The target is the Retrotransposon Copia-like N-terminal domain-containing protein from Mesangiospermae.

Target sequence: MAMSGAKFEVVKFNGEGNFGLWQTRVKDLLAQQGILKALQSTKPASMEDEDWEELQQRATGTIRLCLADDIMYHVMDLTSPREIWSKLESQFMS

Starting antibody Fv, with heavy and light chains each numbered sequentially: VH: EVQLVQSGAEVKKPGASVKVSCKASGYTFTRYAMSWVRQAPGQRLEWMGYILPKSGKTKYNEKFTGRVTITRDTSASTAYMELSSLRSEDTAVYYCAREPNSSSSDYFDYEIYWGQGTLVTVSS VL: DIQMTQSPSSLSASVGDRVTITCRASQDIEEALNWYQQKPGKAPKLLLYYAKVLASGVPSRFSGSGSGTDYTLTISSLQPEDFATYFCQQDYDDSWTFGGGTKVEIK

Predicted starting complex, target first:
């Protein structure tokens, strides 16, 4: 199995600074991982349910790694990337 | 190595049907949706539909409603596209294309693999 | 149905030129956009996915940008092997829609 060896230094969002720029960088990361579709509100019909669940888990993990601890508490109970994304937008996008 | 090998060129008369095959190798056939796309001479690519090989579920472009049928044989790792009631404007190169699946073990390999194309000529 | 409008339909350029091709979607497609290169008699070849990510083995002179409805493919320094037709394609709603193509010809 090929190991995913690339390490990215991602500035964690701490509730301050430019939220829009942070969003752009996280979207770029999800695109690089090939999983940007995880942010769609509904499963693509061309994807099996099991694959969609795995995609959801991968994107959630990536988003969570981009959050400082105090922001993480705001989304801790959310299990879908779309829900996390929308919650952060509602709180931090002006 | 992913390969999609399509059946050979066909010449058909109007009103006939054609069935094009696409044999897949180098990957787990049931893990990836297979799309069919055609290109008439000098025209844009036109999506015809896809099949999910695991379930057999399909979706078709409404332009072709009632004329296109996409099937598969999982034991042969082969997808099929059948187009009926052929017209001269159906003359085109027909491609199968494997859609990416980001949840697979190949998540660093976001690729769309295409068959070599099958020329279908419809002439009176 | 998401429509893709591509421009220009053709252009003439010399080796070394910077080439820019644009693609507009009829609605926000959230960067679910692919770019393809196609040479006569050949299947399309994927160049970029998610608007700006280079596919495997694609030279870095190819780049993509855009968001929402407006997307751009740029070739920073045109090479002899780059004379081809280029297509954008949306992959947002499970029904692929392609642009009309841009033929890049030798001047």
């Amino acid at each position: 199995m090929a190991m995913s060896g690339a390490k990215f230094e991602v500035v964690k969002f701490n509730g301050e600074g430019n939220f829009g720029l942070w969003q752009t960088r996280v979207k770029d990361l999800l695109a690089q991982q090939g999983i940007l579709k995880a942010l769609q509100s509904t499963k693509p019909a061309s994807m099996e349910d099991e694959d969609w669940e795995e995609l959801q888990q991968r994107a959630t993990g990536t988003i969570r790694l981009c959050l400082a601890d105090d922001i993480m508490y705001h989304v801790m109970d959310l299990t879908s990337p779309r829900e996390i994304w929308s919650k952060l937008e509602s709180q931090f996008m002006s | 190595e992913v390969q999609l090998v399509q059946s050979g060129a066909e010449v058909k008369k109007p009103g006939a049907s054609v069935k094009v095959s696409c044999k897949a190798s180098g990957y787990t056939f049931t893990r990836y949706a297979m799309s069919w796309v055609r290109q008439a001479p000098g025209q844009r690519l036109e999506w015809m539909g896809y099949i999910l090989p695991k379930s057999g579920k399909t979706k078709y472009n409404e332009k072709f409603t009632g004329r296109v049928t996409i099937t598969r044989d999982t034991s042969a790792s082969t997808a099929y596209m059948e187009l009926s009631s052929l017209r001269s404007e159906d003359t085109a190169v027909y491609y199968c294309a494997r859609e990416p699946n980001s949840s697979s073990s190949d998540y660093f390999d976001y690729e769309i693999y295409w068959g070599q194309g099958t020329l279908v000529t419809v002439s009176s | 149905d998401i429509q893709m409008t591509q421009s220009p339909s053709s252009l003439s350029a010399s080796v070394g030129d910077r080439v820019t091709i644009t693609c507009r979607a009829s609605q926000d497609i959230e960067e679910a956009l692919n770019w393809y290169q196609q040479k006569p008699g050949k299947a399309p070849k994927l160049l970029l996915y998610y608007a700006k990510v280079l596919a495997s083995g694609v030279p870095s002179r190819f780049s993509g940008s855009g968001s929402g409805t407006d997307y751009t493919l740029t070739i920073s320094s045109l090479q002899p092997e780059d004379f081809a037709t280029y297509f954008c394609q949306q992959d947002y709603d499970d029904s692929w829609t392609f642009g009309g193509g841009t033929k890049v010809e030798i001047k």

All structures and outcomes here are computed, with each effect inferred by comparing predicted interfaces, and none is measured.

The first substitution is light V53S, at a CDR-L2 valine that packs against the target's A31 and Q32. Compared with the starting design, it is predicted to reduce affinity. Serine only grazes those residues, probably because it lacks the nonpolar surface that valine lays against this helix. The start remains the working design.

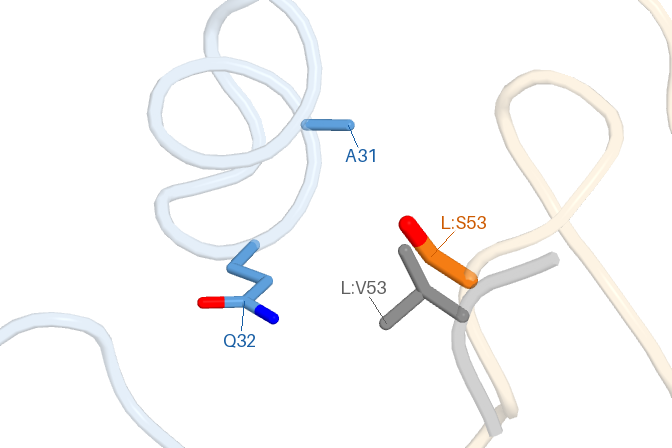
Light V53S beside target A31 and Q32, with the old side chain gray, the new one orange and target residues blue. In every panel, a dashed line is a polar contact in that particular model; a bond that most other predictions lack is treated as absent in the text.

Light A32D replaces a CDR-L1 alanine that has no lasting contact with the target. Versus the working design, this variant is predicted to bind better. The aspartate forms a salt bridge with target K37 and a hydrogen bond with Q40, so the gain plausibly comes from giving nearby polar groups a partner. Elsewhere, light E30 gains a salt bridge to target R82, while heavy K54 loses its bridge to target E50. Light A32D joins the working design.

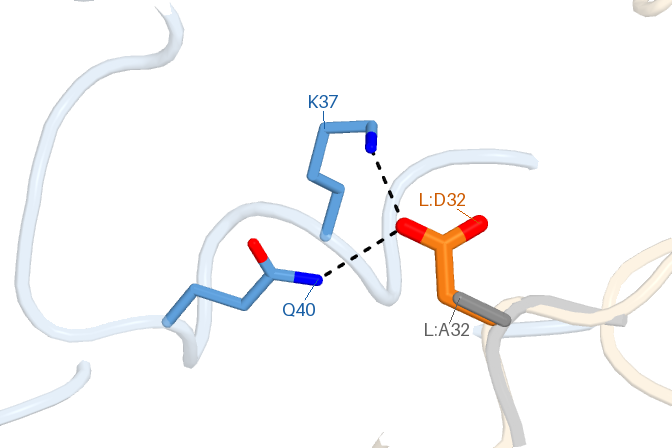
Light A32D with target K37 and Q40.

Light Y50L changes a CDR-L2 tyrosine that lies against target A31, G34, L36 and K37 and hydrogen-bonds to the K37 backbone. By the model's reckoning, the variant is a far weaker binder than the working design. No reliable binding arrangement emerges, so its contacts cannot be read. Leucine is hydrophobic, but it has neither the flat ring nor the hydroxyl, and either could matter. The tyrosine stays.

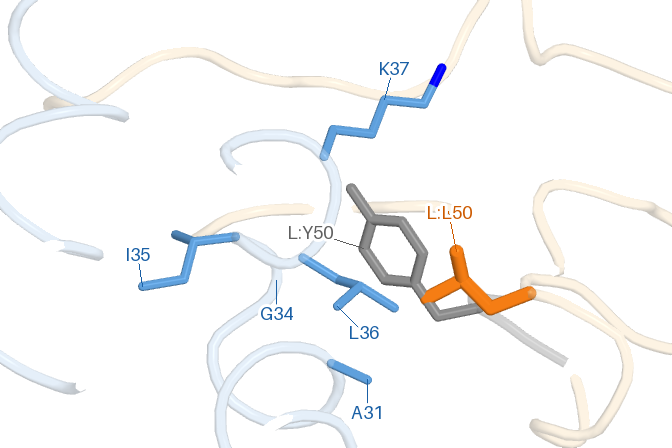
Light Y50L with target A31, G34, I35, L36 and K37.

Heavy R31K + light Y49V alters a CDR-H1 arginine that brushes target D51 and a framework tyrosine that brushes target A31, Q32 and G34. If the pair is applied, binding is expected to fall sharply. The lysine still skims D51, while the valine has no persistent contact. These small differences hardly explain the drop, and neither substitution can be singled out. Both are discarded.

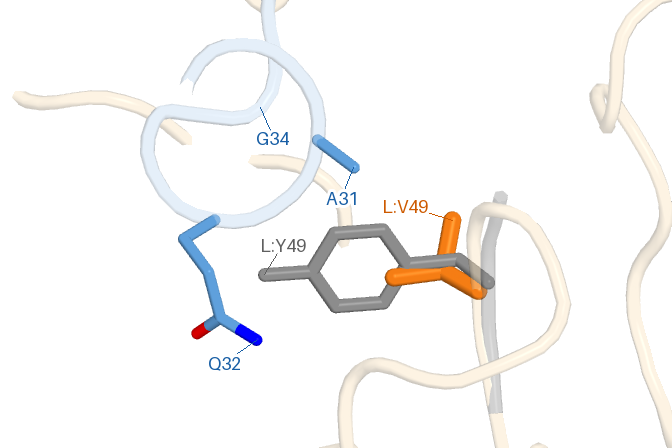
Light Y49V with target A31, Q32 and G34.

Light Y49L changes that same lightly touching tyrosine on its own. This form is predicted to grip the target much less tightly than the working design, and it is dropped. Leucine also fails to keep contact. So large a cost suggests a role that the contacts miss, perhaps supporting the neighboring light Y50 or the heavy CDR-H3 loop.

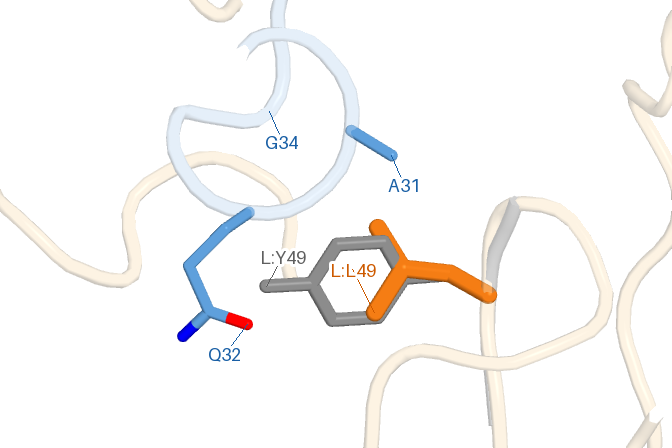
Light Y49L with target A31, Q32 and G34.

Heavy R31N + light D32N replaces the arginine at the edge of target D51 and the aspartate paired with target K37 and Q40. Compared with the working design, it is predicted to reduce affinity greatly. Heavy N31 still just reaches D51. Light N32 hydrogen-bonds to K37 and Q40 but cannot form a salt bridge. Light D91 also loses its bridge to K37, and heavy N101 lets go of D51. Lost charge pairing is a likely cause, though the substitutions' shares are unknown. Neither is kept.

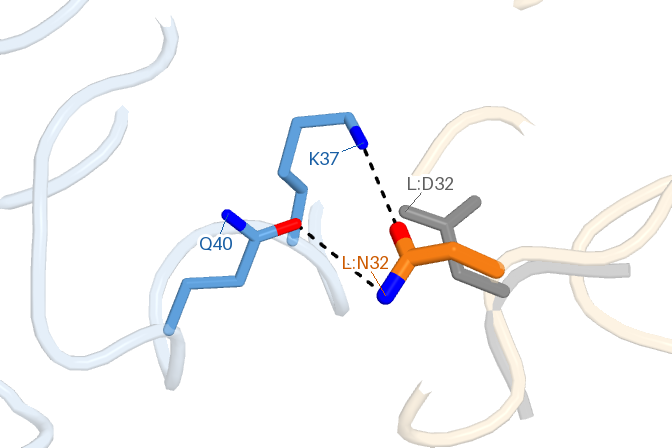
Light D32N with target K37 and Q40.

Heavy S102Y + light D32Y changes a CDR-H3 serine that hydrogen-bonds to the target's G34 backbone, along with the aspartate that engages K37 and Q40. Versus the working design, it is predicted to bind far worse. Heavy Y102 merely grazes target L55 and R58. Light Y32 rests on target L36, K37 and Q40 and hydrogen-bonds to the L36 backbone. The added bulk apparently cannot make up for the lost G34 bond and salt bridge, and the pair is set aside.

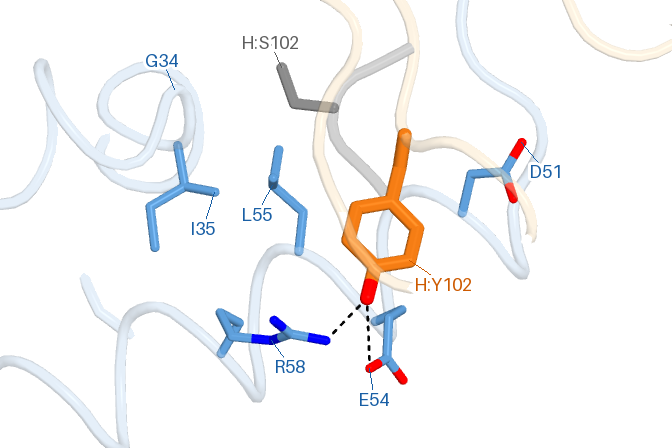
Heavy S102Y with target G34, I35, D51, E54, L55 and R58.

Light V53Y returns to the valine resting on target A31 and Q32. By the model's reckoning, this variant is a much weaker binder than the working design. The tyrosine packs against target D28 and A31 and hydrogen-bonds to D28, but light E30 and E31 lose their salt bridges to target R82 and K27. The ring may shift the whole fit. Together with the serine result, this suggests a site suited to a compact nonpolar side chain, and valine remains.

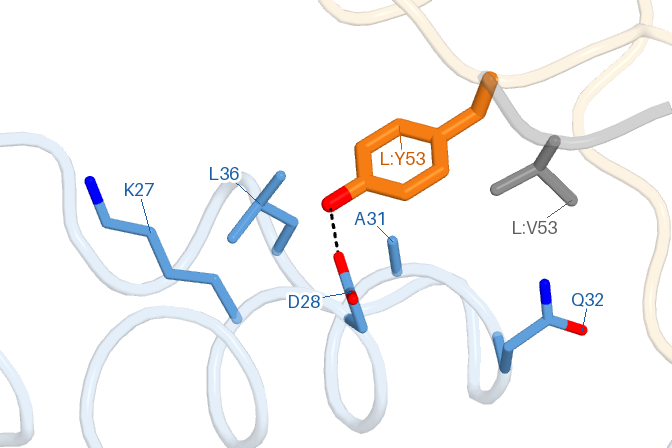
Light V53Y with target K27, D28, A31, Q32 and L36.

Heavy K54Y + light Y50M replaces a CDR-H2 lysine that skims target E48 and the tyrosine spanning target A31, G34, L36 and K37. If both are applied, binding is expected to drop steeply. The complex has no dependable modelled arrangement. Losing light Y50 is the likelier cause, given the leucine result, but heavy K54Y is not tested alone. The working design is unchanged.

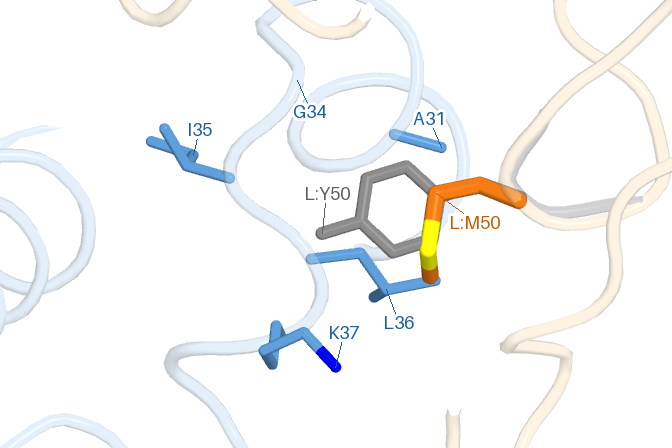
Light Y50M, overlaid on the working design's pose, with target A31, G34, I35, L36 and K37.

Light Y92R + light D94E alters CDR-L3, where the tyrosine packs against target Q40 and the aspartate lies on target P44 and A45, hydrogen-bonding to A45 and S46. This form is predicted to grip less tightly than the working design. The arginine hydrogen-bonds to Q40, while light D32 loses its own bond there. The glutamate keeps only packing on A45, perhaps because it is too long to meet the loop's backbone. Either change could be responsible, and neither is retained.

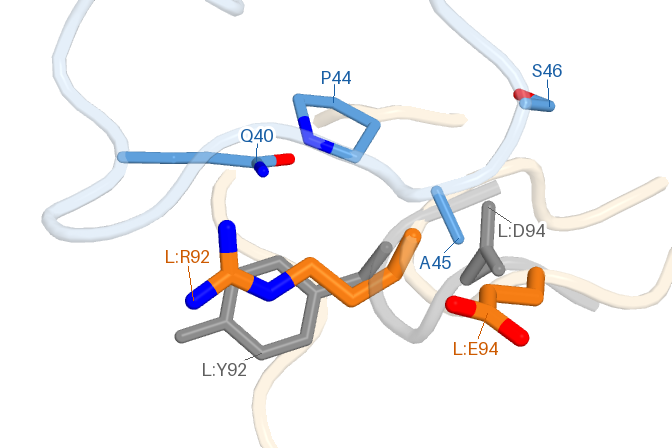
Light Y92R + light D94E with target Q40, P44, A45 and S46.

Light Y50Q puts an amide in place of the ring that covers target A31, G34, L36 and K37. Compared with the working design, it is predicted to reduce affinity severely, and it is rejected. No trustworthy complex is modelled. Glutamine can donate a hydrogen bond, so that ability alone seems insufficient without tyrosine's shape and reach.

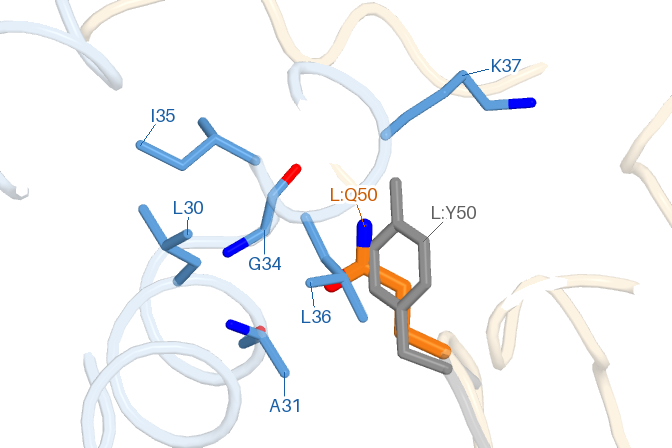
Light Y50Q with target L30, A31, G34, I35, L36 and K37.

Light D32E lengthens the acid that pairs with target K37 and Q40. Versus the working design, it is predicted to bind about equally well. Glutamate keeps the salt bridge and hydrogen bond and adds packing on K37, although light D91 loses its bridge to that lysine. Charge appears to matter more than exact length here. With no clear gain, aspartate stays.

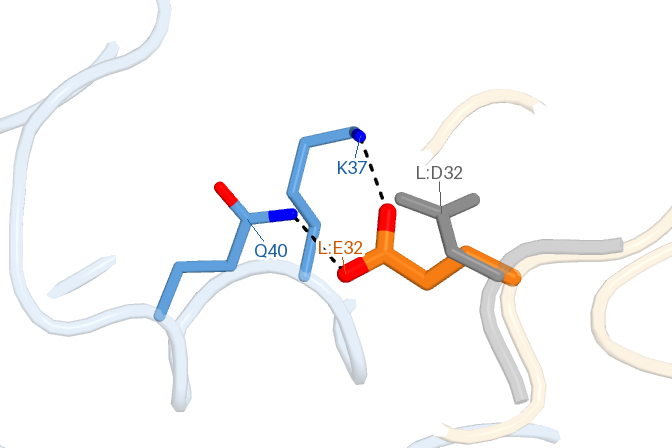
Light D32E with target K37 and Q40.

Light Y50M + light D94S changes the tyrosine lying across target A31, G34, L36 and K37 and the aspartate holding the target's P44 to S46 loop. By the model's reckoning, the variant is a far weaker binder than the working design, and it is not adopted. Its placement on the target is uncertain, as with every light Y50 replacement so far, so little can be learned about the serine.

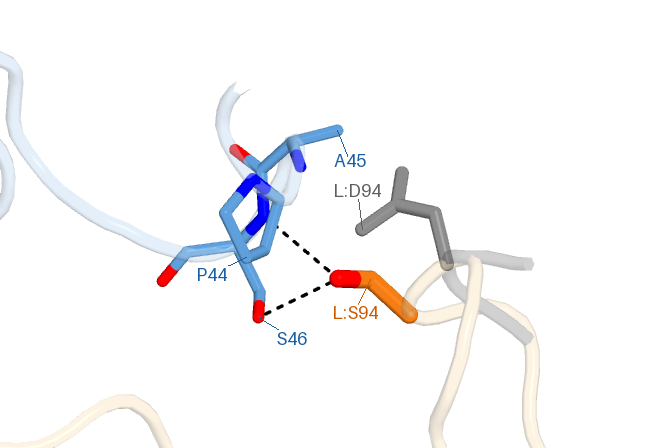
Light D94S with target P44, A45 and S46.

Light D32T places a short, neutral side chain where aspartate binds target K37 and Q40. If it is applied, binding is expected to go down. Threonine only brushes Q40 and makes no bridge to K37, and light E30 loses its bridge to target R82. This single substitution supports the inference that the position needs a negative charge, so aspartate is retained.

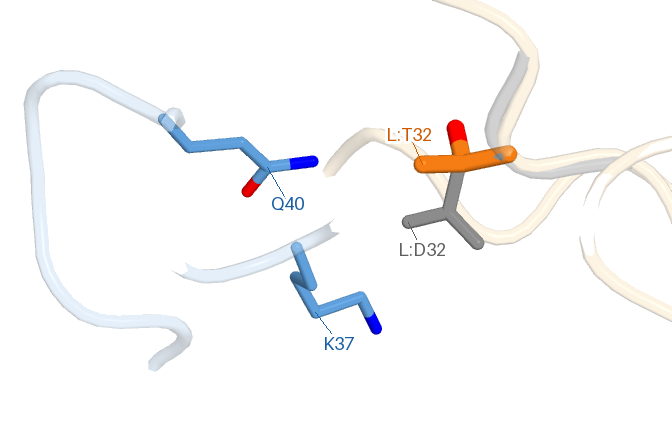
Light D32T with target K37 and Q40.

Heavy F108I + light E30G replaces a CDR-H3 phenylalanine packed on target G34 and I35 and the CDR-L1 glutamate bridged to target R82. This form is predicted to grip less tightly than the working design. The isoleucine packs on target R58 instead, and the glycine scarcely reaches target L36. Lost aromatic packing, the missing light-chain side chain, or both may be responsible. The pair is left behind.

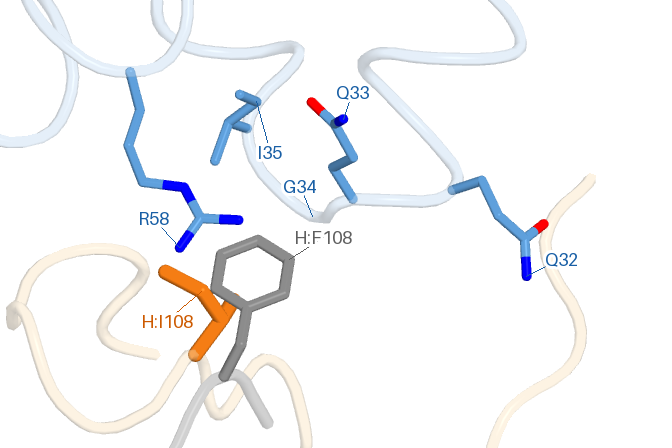
Heavy F108I with target Q32, Q33, G34, I35 and R58.

Light Y50D introduces an acid where tyrosine contacts target A31, G34, L36 and K37. Compared with the working design, it is predicted to reduce affinity drastically, and no credible pose results. Although K37 is close, a short charged group probably cannot cover this largely nonpolar patch. Tyrosine is kept.

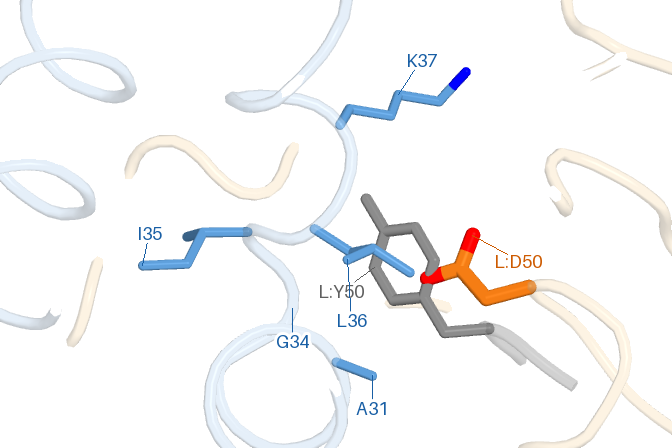
Light Y50D with target A31, G34, I35, L36 and K37.

Heavy L52K + light E30M changes a CDR-H2 leucine resting on target S46 and the glutamate paired with target R82. Versus the working design, it is predicted to bind better. The lysine forms a salt bridge with target E48, hydrogen-bonds to the A45 backbone and packs on A45 and S46, despite the like charge of target K43 nearby. The methionine trades the R82 bridge for packing on target L39 and Q40. Either could supply the gain, and both enter the working design.

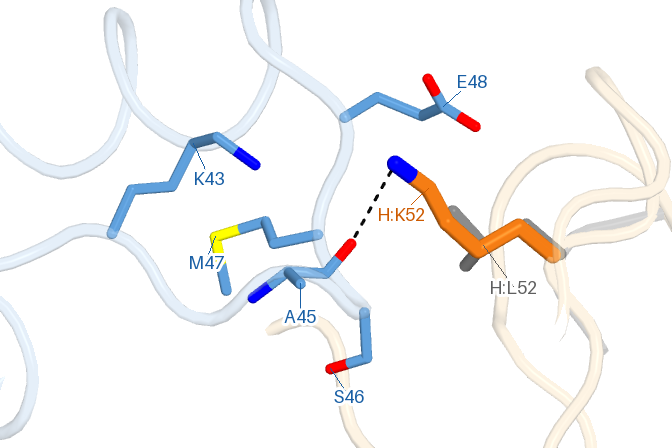
Heavy L52K with target K43, A45, S46, M47 and E48.

Heavy S103I + heavy Y107D alters CDR-H3. The serine packs on target D51 and E54 and bonds through its backbone to R58, while the tyrosine has no stable target contact in the working design. By the model's reckoning, this variant is a stronger binder. Isoleucine gives up the backbone bond but packs against D51, E54, L55 and R58, and the aspartate makes no lasting contact. Broader packing on this helix is a plausible reason, though an indirect effect of heavy D107 cannot be excluded. Both are carried forward.

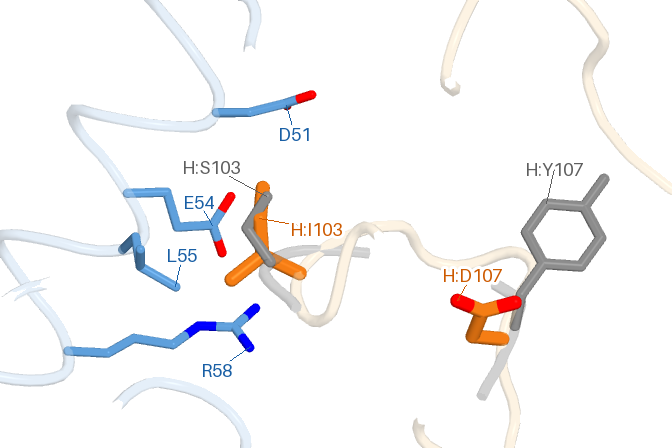
Heavy S103I + heavy Y107D with target D51, E54, L55 and R58.

The best design overall carries heavy L52K + S103I + Y107D and light E30M + A32D. It has a confidently modelled interface and is predicted to bind far better than the start.

Final sequence: VH: EVQLVQSGAEVKKPGASVKVSCKASGYTFTRYAMSWVRQAPGQRLEWMGYIKPKSGKTKYNEKFTGRVTITRDTSASTAYMELSSLRSEDTAVYYCAREPNSISSDDFDYEIYWGQGTLVTVSS VL: DIQMTQSPSSLSASVGDRVTITCRASQDIMEDLNWYQQKPGKAPKLLLYYAKVLASGVPSRFSGSGSGTDYTLTISSLQPEDFATYFCQQDYDDSWTFGGGTKVEIK

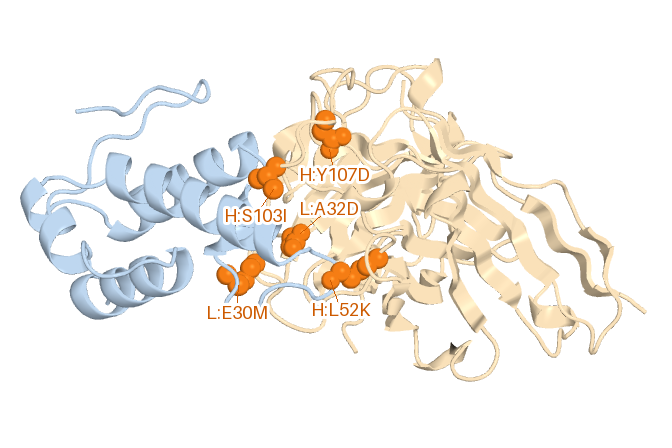
The whole final complex, with the target pale blue, the binder pale orange and side chains that differ from the start as orange spheres.

For this target, the predictions favor tyrosine at light 50, covering target A31, G34, L36 and K37, with another tyrosine at light 49 and a compact valine at light 53. They favor an acid at light 32, beside light D91, to meet target K37 and Q40.

Less certainly, since they come from paired substitutions, they favor lysine at heavy 52 facing target E48 and hydrophobic side chains at light 30, against target L39 and Q40, and heavy 103, along the target's D51 to R58 stretch. The same caution applies to keeping heavy S102 and F108 near target G34, and light Y92 and D94 along the target's Q40 to S46 loop.

The predictions argue against replacing light Y49 or Y50, putting a small polar or bulky residue at light 53, and neutralizing light 32.